Antibody Fv designs against a Corallococcus YCII-related protein

The target was a YCII-related domain-containing protein from Corallococcus, or possibly one domain of it. The site combined a helical face, bearing aromatic and charged side chains, with neighboring loops and strands.

Target sequence: MSTDGTYLAVFLSNKMSPRWRAWYAMSDDERRAKDEEGFSALRAWDEKHRDVIVYEGGPLGKTKRTSPDGVADVVNELTVFVVVRAPSHEAAAKLFENHPHFTIFPCDAVDVMPLLSGLPKA

Starting Fv: VH: EVQLVESGGGLVQPGGSLRLSCAASGFKLSRYEMHWVRQAPGKGLEWVASIIAYLRFTSYADSVKGRFTISADTSKNTAYLQMNSLRAEDTAVYYCARADITFLLLPNGPEPLLYWGQGTLVTVSS VL: DIQMTQSPSSLSASVGDRVTITCRASQSDILDVAWYQQKPGKAPKLLIYSNDFLRSGVPSRFSGSRSGTDFTLTISSLQPEDFATYYCQQDSDTITFGQGTKVEIK

Modelled complex:
């Protein structure tokens, strides 16, 4: 049994950021090349880290927000998630250094948080 | 070079069926959100349906739910729109369109439709 | 239920005129829109990303802006090739287009 903890990683994207503005400034051909490079790099990252990925996750769709005022369509920065196992919070965060979402795609950041509601250990 | 080519339009009677095809080249169709958008004669643009084939995710406009089915065959790099129980108000040019970026990087907000086909005409008439 | 209301529905202008098209969102939490040009018998063409970014190859006479729930497309000096219908578009859990604005050259 691993003593590692589990961590939720959520990628954040802001279309108003300098990284996204640079993405939009590229030509259609340049973006197409980045899409192909990025897809391949993301698959390679997943394969390299298969042993620590607890829940594959994936892209998040459009947002509905439920509040006391009802259900509304809203925009937030949450784009992609994955759940990983790591020996510490810092180690979990370091897994995402140089991630293809930053080196190829214009993602702004990733937030990595421990899952405090894990299953009780025997 | 990215290209989208629609086919399968034609004349059909009310209550009939028709299947439209959108053949894609220059990219892997399964990696992008694909859309059908229609335009009735002399009218504006109306979104009809979307698919992300890799995720098996689909969505539909209320006006077509239960009658239309969007699908894809990734081995043929082709999306489809199966249209059943056709009505006169379904008469339109049907465009296939592709979102700007891959499904792996979907910002929460408007997704521009970067590439469009030339459209295929569907006429629903007695 | 998001509606995009374009105005005007049509306009006539001379070559060289400044033309402004407005799209109003029914909800204040819409952050941005895209703008399309469509010429008769042709598919729509993307002009502007995210309110104010011109797609590569679009002439600099086109610009976009936002003020609250009002989104604006401006053509600073109208050219003969700008005769077309223009649409705004937003995307929440569904895609919604404005009704269109037909620009006619006198």
């Amino acid at each position: 049994m691993s003593t590692d903890g589990t961590y939720l990683a959520v990628f954040l994207s802001n279309k108003m950021s300098p990284r996204w503005r640079a993405w939009y400034a590229m030509s259609d051909d340049e973006r197409r090349a980045k899409d192909e490079e990025g897809f391949s790099a993301l698959r390679a990252w997943d394969e390299k880290h298969r042993d620590v990925i607890v829940y594959e996750g994936g892209p998040l769709g459009k947002t509905k927000r439920t509040s006391p005022d009802g259900v509304a369509d809203v925009v937030n920065e949450l784009t992609v998630f994955v759940v990983v196992r790591a020996p510490s919070h810092e180690a979990a965060a370091k897994l995402f250094e140089n991630h293809p979402h930053f080196t190829i795609f214009p993602c702004d950041a990733v937030d990595v948080m421990p899952l405090l509601s894990g299953l009780p250990k025997a | 070079e990215v290209q989208l080519v629609e086919s399968g339009g034609g004349l059909v009677q009310p209550g009939g069926s028709l299947r439209l095809s959108c053949a894609a080249s220059g990219f892997k169709l399964s990696r992008y959100e694909m859309h059908w958008v229609r335009q009735a004669p002399g009218k504006g643009l109306e979104w009809v349906a979307s698919i992300i084939a890799y995720l098996r995710f689909t969505s539909y406009a209320d006006s077509v739910k239960g009658r239309f089915t969007i699908s894809a065959d990734t081995s043929k790099n082709t999306a489809y729109l199966q249209m059943n129980s056709l009505r006169a108000e379904d008469t339109a040019v049907y465009y296939c369109a592709r979102a700007d970026i891959t499904f792996l990087l979907l910002p929460n907000g408007p997704e521009p439709l970067l590439y469009w086909g030339q459209g295929t005409l569907v006429t629903v008439s007695s | 239920d998001i509606q995009m209301t374009q105005s005007p529905s049509s306009l006539s202008a001379s070559v060289g005129d400044r033309v402004t098209i407005t799209c109003r969102a029914s909800q204040s939490d819409i952050l941005d829109v895209a703008w399309y040009q469509q010429k008769p018998g042709k598919a729509p063409k993307l002009l502007i990303y995210s309110n104010d970014f011109l797609r590569s190859g679009v002439p600099s006479r086109f610009s976009g802006s936002r003020s609250g729930t009002d989104f604006t497309l401006t053509i600073s000096s109208l050219q003969p090739e700008d005769f077309a219908t223009y649409y705004c578009q937003q995307d929440s859990d569904t895609i919604t287009f404005g009704q269109g604005t037909k620009v006619e050259i006198k």

Binder residues carry H: for the heavy chain or L: for the light chain, and target residues have no prefix. Numbering runs sequentially along each chain, not by an antibody scheme. Every structure and every shift in binding came from computation, and none was measured.

In the starting model, which served as the first parent, CDR-H3 lay across W20, W23 and F39 and reached the loops at K15 and V75. CDR-L2 met R21, Y24 and D28, while CDR-L3 paired with K62 and K64.

The first mutant combined H:R31→Y, H:F103→A and L:F53→Y. H:R31 had formed a salt bridge with E36 and leaned on F39, H:F103 had grazed P59, and L:F53 had rested against R21 and Y24. The set was notable for improving predicted binding, and it became the parent. Both tyrosines kept their predecessors' packing, the alanine still grazed P59, and H:Y32 and H:T102 now met F39. Fuller coverage of that ring may have outweighed the lost salt bridge.

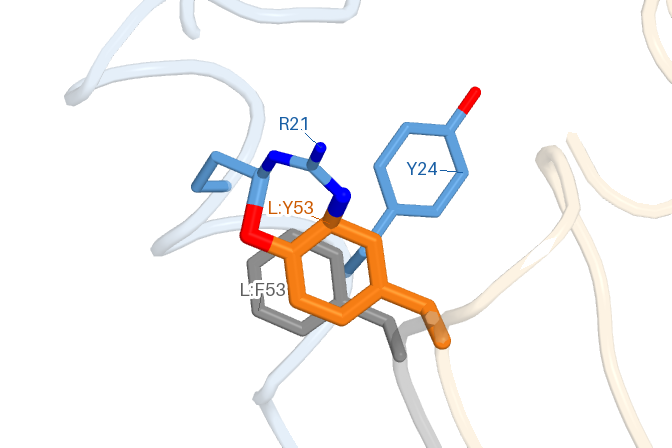
L:F53→Y beside R21 and Y24, with the old side chain gray, the new one orange and target residues blue. These views use one predicted model apiece and draw its polar contacts as dashes; the text counts only contacts that most of the models share.

The next mutant carried H:T102→S, H:L106→T and L:I30→H. The threonine had lain against F39, the leucine had brushed T79, and the isoleucine had no stable contact. With these changes, the binder was expected to grip about as tightly as the parent, which was kept. Serine still met F39 and the other two positions remained peripheral, suggesting that little of substance had changed.

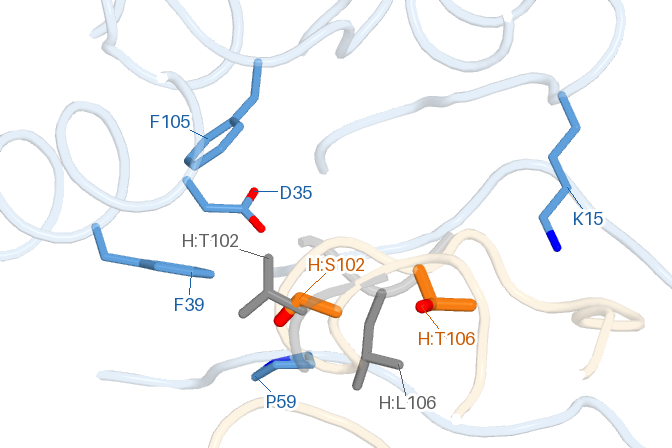
H:L106→T and H:T102→S with K15, D35, F39, P59 and F105.

H:P107→F, H:N108→R and L:Y49→F replaced a proline against T79, an asparagine touching V75 and bonded to the N76 backbone, and a framework tyrosine against Y24. Afterward, the binder showed a loss in predicted affinity, so the parent stood. H:F107 lay along P59, L60 and G61, H:R108 added contact with K15, and L:F49 met Y24 and R31. These broader contacts did not explain the loss.

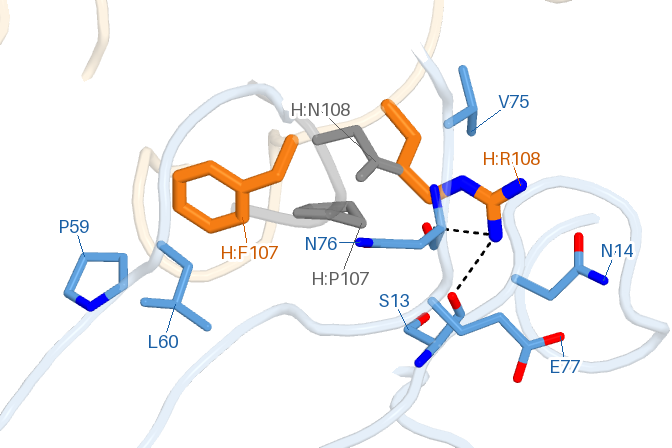
H:N108→R and H:P107→F near P59, L60, V75 and N76.

Another mutant joined H:G109→Q, H:E111→G, L:L31→E and L:Y53→F. H:G109 had skimmed K15 and K62, H:E111 had skimmed K62, L:L31 had no lasting partner, and L:Y53 had covered R21 and Y24. The combination was computed to be unfavorable for binding and was dropped. H:Q109 bonded to K62 through its backbone and L:F53 kept its packing, but H:I101 moved off W20 and H:T102 off F39. That rearrangement of CDR-H3 may have been the cost.

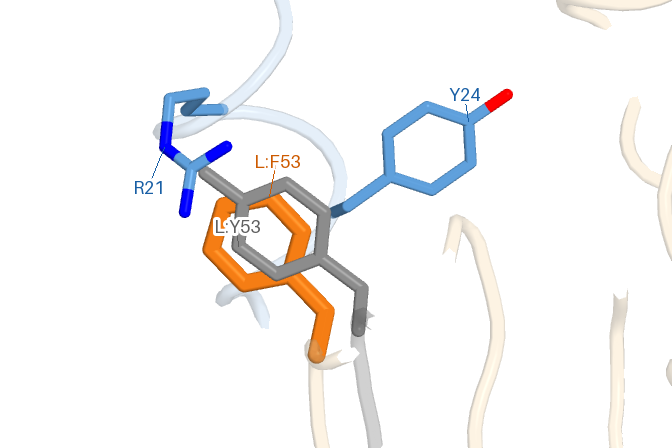
L:Y53→F alongside R21 and Y24.

H:T102→F, L:D32→W and L:S56→V altered a contact with F39, a salt bridge to K15 and a faint touch on M26 and S27, respectively. The set was notable for impairing modelled binding, and the parent stayed. H:F102 met F39 and F105, L:W32 lay against K15, and L:V56 reached A25 and S27. The salt bridges from L:D32 to K15 and H:D100 to R31 vanished, and H:L104 left F39, so the added bulk probably displaced more than it supplied.

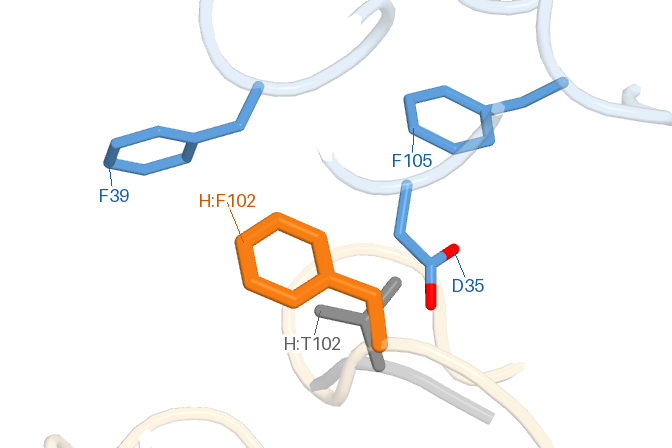
H:T102→F with D35, F39 and F105.

Next came H:D100→L, H:T102→N, H:G109→W and L:D29→N. H:D100 had paired with R31, H:T102 had met F39, H:G109 had hardly reached K15 and K62, and L:D29 had no steady partner. Once mutated, the binder was predicted to grip more tightly than the parent and replaced it. H:L100 settled against Y24, H:N102 hydrogen-bonded to D35 while keeping F39, and L:N29 grazed D73. H:W109 spread across S13, N14, K15, W20 and V75. The new packing and hydrogen bonding plausibly repaid the lost salt bridge, though no mutation could be credited alone.

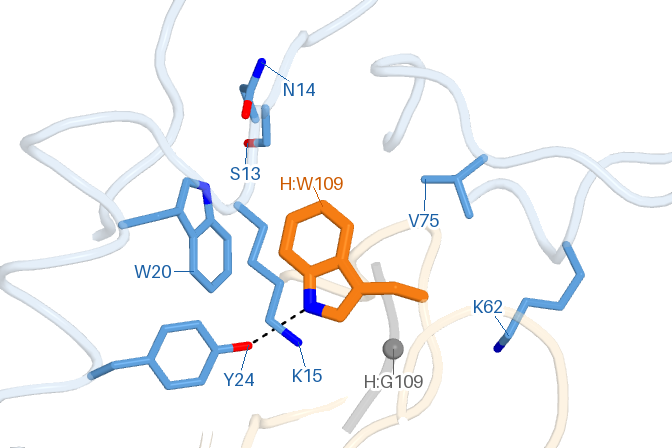
H:G109→W among S13, N14, K15, W20 and V75, with the old binder laid onto the new pose.

The following mutant held H:I101→L, H:L106→A, H:W109→F and L:Y53→F. H:I101 had touched W20 and Y24, H:L106 had brushed T79, H:W109 had spanned the K15 and V75 loops, and L:Y53 had hydrogen-bonded to R21. After these changes, computed affinity was level with the parent, which remained. H:L101 kept both aromatic partners, H:A106 touched nothing, H:F109 retained S13, K15 and W20, and L:F53 lost the hydrogen bonds. Those losses were apparently small, or offset by gains such as a bond from H:Y31 to R43.

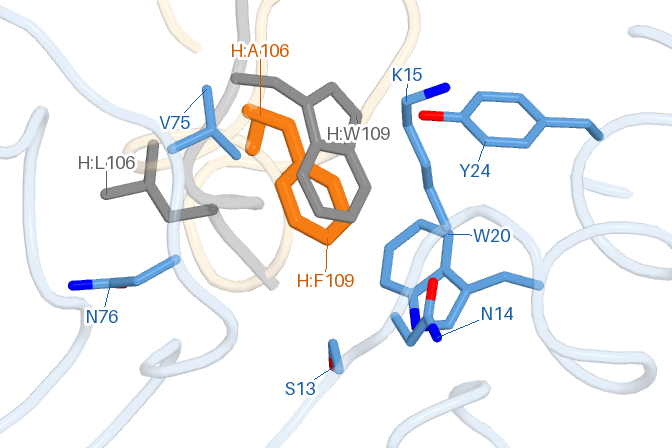
H:W109→F and H:L106→A with S13, K15, W20 and V75.

H:L55→F, H:L100→S and H:E111→M changed a leucine against P59, a leucine against Y24 and a glutamate hydrogen-bonded to Y24. Together they were unfavorable for predicted binding and were not kept. H:F55 stayed on P59, but H:S100 only skimmed D28 and R31, and H:M111 turned to K15. Uncovering Y24 was a likely cause, along with the loss of the bonds from L:Y53 to R21.

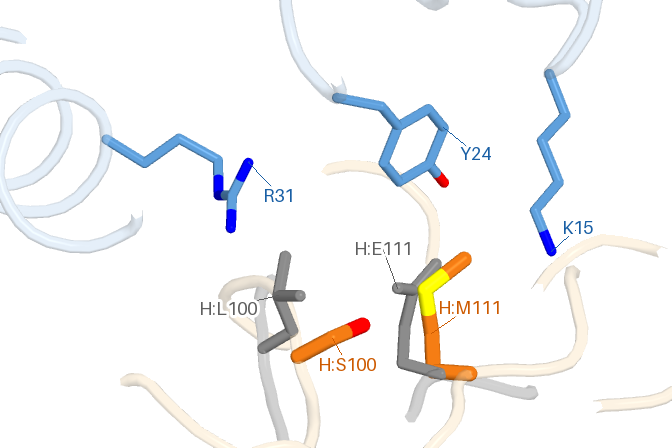
H:L100→S and H:E111→M near K15, Y24 and R31.

H:Y32→E, H:L106→I and L:D32→L came next. The tyrosine had bonded to D35 and leaned on F39, the leucine had brushed T79, and the aspartate had paired with K15. The mutant was notable for sharply impairing predicted binding, and it was discarded. H:I106 gained packing around W20, but H:E32 put negative charge beside D35, and L:L32 traded the salt bridge for contact with M16. Repulsion and lost charge pairing probably dominated.

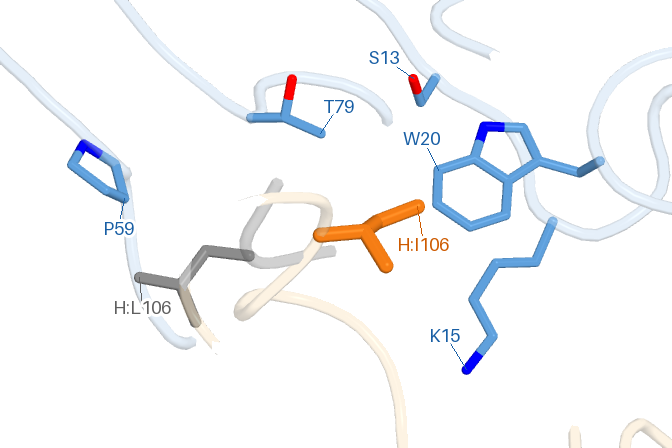
H:L106→I with S13, K15, W20, P59 and T79.

H:Y32→F, H:Y54→R and H:L100→I replaced that same tyrosine at D35 and F39, a tyrosine without stable contacts, and the leucine on Y24. With these in place, the modelled grip was about that of the parent, which was retained. H:F32 scarcely reached D35, H:R54 stayed clear of the target, and H:I100 preserved the Y24 contact. Either aliphatic side chain seemed to serve at H:100, and new bonds to the L60 and S13 backbones may have offset the missing hydroxyl.

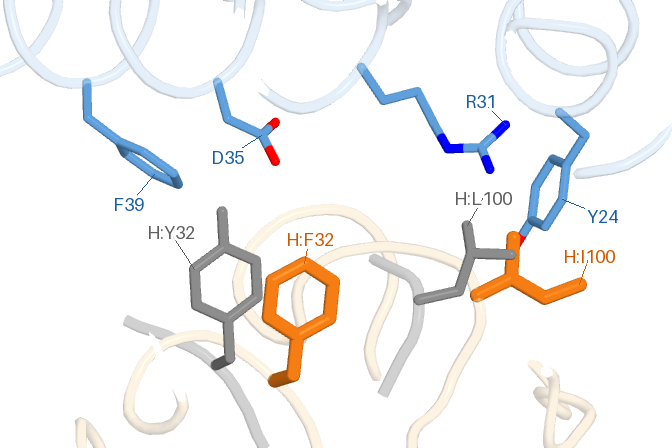
H:L100→I and H:Y32→F beside Y24, R31, D35 and F39.

Within CDR-H3, H:I101→P, H:L104→K and H:L105→I were made together. H:I101 had rested on W20 and Y24, H:L104 on F39, and H:L105 on W20, W23 and F105. The binder then showed a large loss in expected affinity, leaving the parent in place. Proline shifted to R31 and a backbone bond with W23, lysine lay against F39 and L42, and isoleucine exchanged W23 for the target's H101 and C107. A charge on a hydrophobic patch and thinner packing against the aromatic rings were both plausible causes.

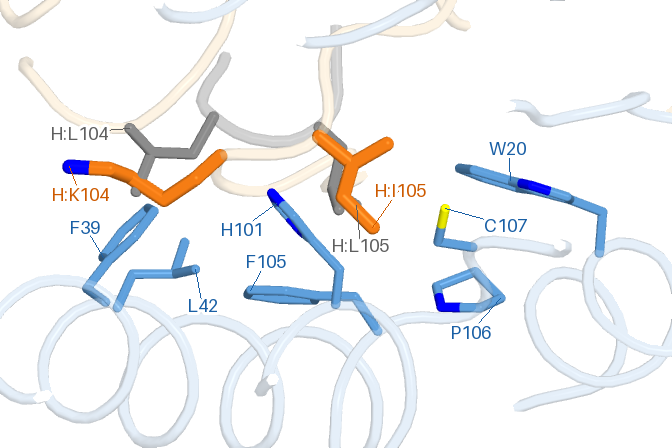
H:L105→I and H:L104→K among W20, F39, L42 and F105.

H:N102→D, H:L104→G and H:L114→V altered an asparagine bonded to D35, the leucine on F39 and a leucine against D28. They were predicted to be strongly unfavorable and were set aside. H:D102 only grazed D35, glycine left F39, valine lost D28, and L:Y53 slipped off Y24. Aspartate lacks the amide's hydrogen-bond donor and would tend to repel D35, which probably compounded the lost packing.

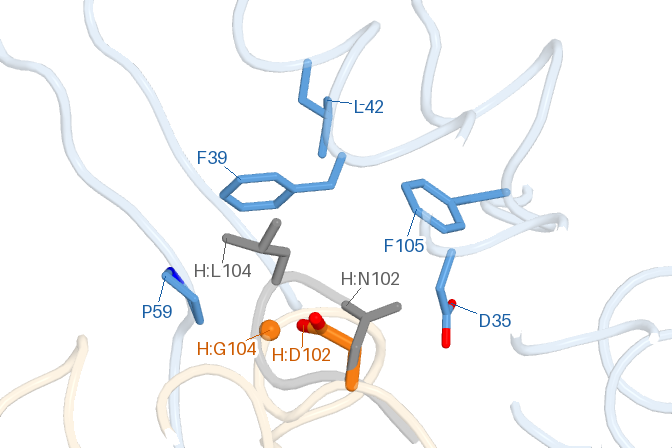
H:N102→D and H:L104→G with D35, F39, L42 and P59.

Another mutant bore H:Y32→D, H:Y54→R and L:S56→Y. H:Y32 had engaged D35 and F39, H:Y54 had no regular partner, and L:S56 had lightly touched S27. The set was of interest for weakening computed binding, and the parent was unchanged. L:Y56 settled on S27, but neither heavy-chain replacement held a contact, and H:N102 lost its packing against D35. Because H:Y54→R had appeared earlier in a neutral mutant, suspicion fell mainly on exchanging a ring for an acid at H:32.

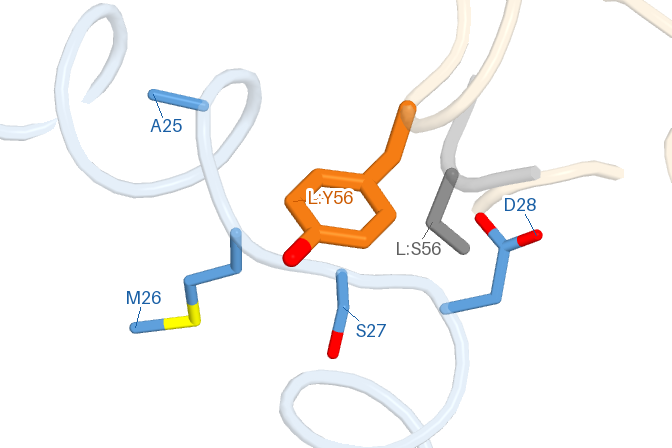
L:S56→Y near A25, M26, S27 and D28.

H:I101→N, H:P107→L and L:S92→L replaced the isoleucine on W20 and Y24, a proline grazing T79 and a serine grazing V75. Once they were made, the binder was expected to grip more tightly, and it became the parent. H:N101 hydrogen-bonded to W23 and Y24, H:L107 met P59, and L:L92 met D73, while H:N108 gained a backbone-to-backbone bond with L60. The amide likely suited the polar groups of those aromatic residues, and removing proline may have let the loop reseat.

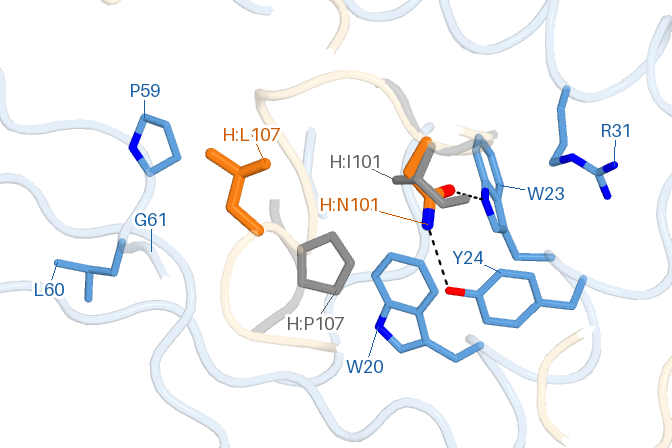
H:I101→N and H:P107→L with W20, W23, Y24, P59 and L60.

Of the positions changed by H:K28→T, H:P112→A and L:D93→S, only L:D93 had held steady contacts, pairing with K64 while lying against the like-charged D73. The mutant showed parity in predicted affinity, so the parent stayed. Serine merely brushed K62 and D73, and the other two remained off the target. Losing an attraction and a repulsion together may have cancelled out.

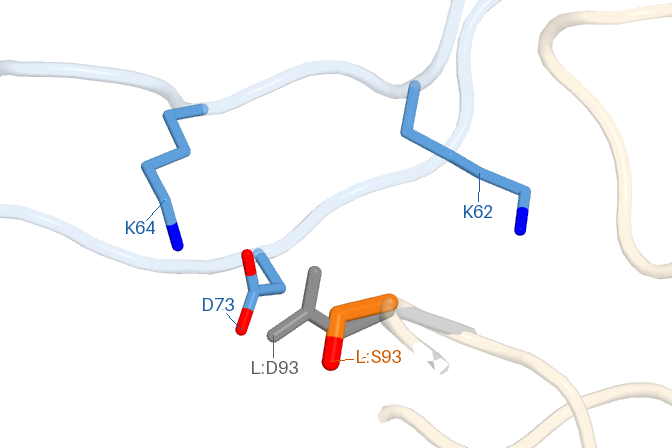
L:D93→S beside K62, K64 and D73.

H:Y31→M, H:L107→I, H:W109→K and L:D93→K changed, in order, contacts with F39, with P59, with the K15 and V75 loops, and with K64 and D73. The combination was neutral for modelled binding and was not adopted. Methionine kept F39, while isoleucine loosened from P59. H:K109 lay along V75 and E77 and bonded to the N76 and L78 backbones, and L:K93 bonded through its backbone to K62 but sat near the like-charged K64. The new hydrogen bonds may have balanced the losses.

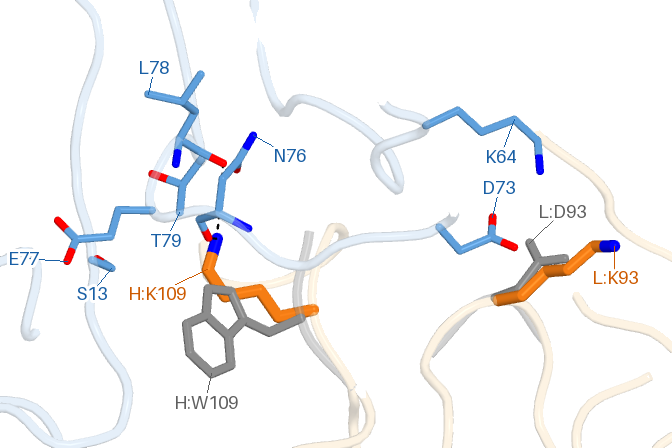
H:W109→K and L:D93→K with K64, D73, N76, E77 and L78.

The best design was therefore the parent carrying H:R31→Y, H:D100→L, H:I101→N, H:T102→N, H:F103→A, H:P107→L, H:G109→W, L:D29→N, L:F53→Y and L:S92→L. It was predicted to bind far better than the starting Fv, and its interface was modelled with confidence.

Final Fv: VH: EVQLVESGGGLVQPGGSLRLSCAASGFKLSYYEMHWVRQAPGKGLEWVASIIAYLRFTSYADSVKGRFTISADTSKNTAYLQMNSLRAEDTAVYYCARALNNALLLLNWPEPLLYWGQGTLVTVSS VL: DIQMTQSPSSLSASVGDRVTITCRASQSNILDVAWYQQKPGKAPKLLIYSNDYLRSGVPSRFSGSRSGTDFTLTISSLQPEDFATYYCQQDLDTITFGQGTKVEIK

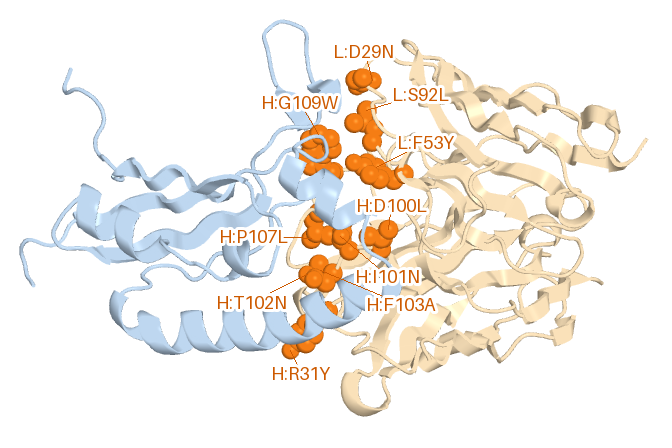
The whole final complex, with the target pale blue, the binder pale orange and side chains that differ from the start as orange spheres.

The predictions favored a CDR-H3 that covered the target's aromatic face, although mutations always came in groups and each preference remained an inference. That meant leucine or isoleucine at H:100 against Y24, leucine at H:104 against F39, and leucine at H:105 against W20, W23 and F105. Neutral amides suited H:101, bonding to W23 and Y24, and H:102, bonding to D35, with an uncharged aromatic nearby at H:32. Toward the target's loops, the favored designs had an aliphatic residue at H:107, asparagine at H:108 and tryptophan at H:109, where phenylalanine and lysine also appeared in neutral mutants. On the light chain they kept an aromatic at L:53 over R21 and Y24 and aspartate at L:32 opposite K15, whereas L:93 seemed permissive.

The predictions disfavored mutants that put acids near D35 at H:32 or H:102, phenylalanine at H:102, serine at H:100, proline at H:101, or lysine or glycine at H:104, as well as those that gave up the salt bridge to K15.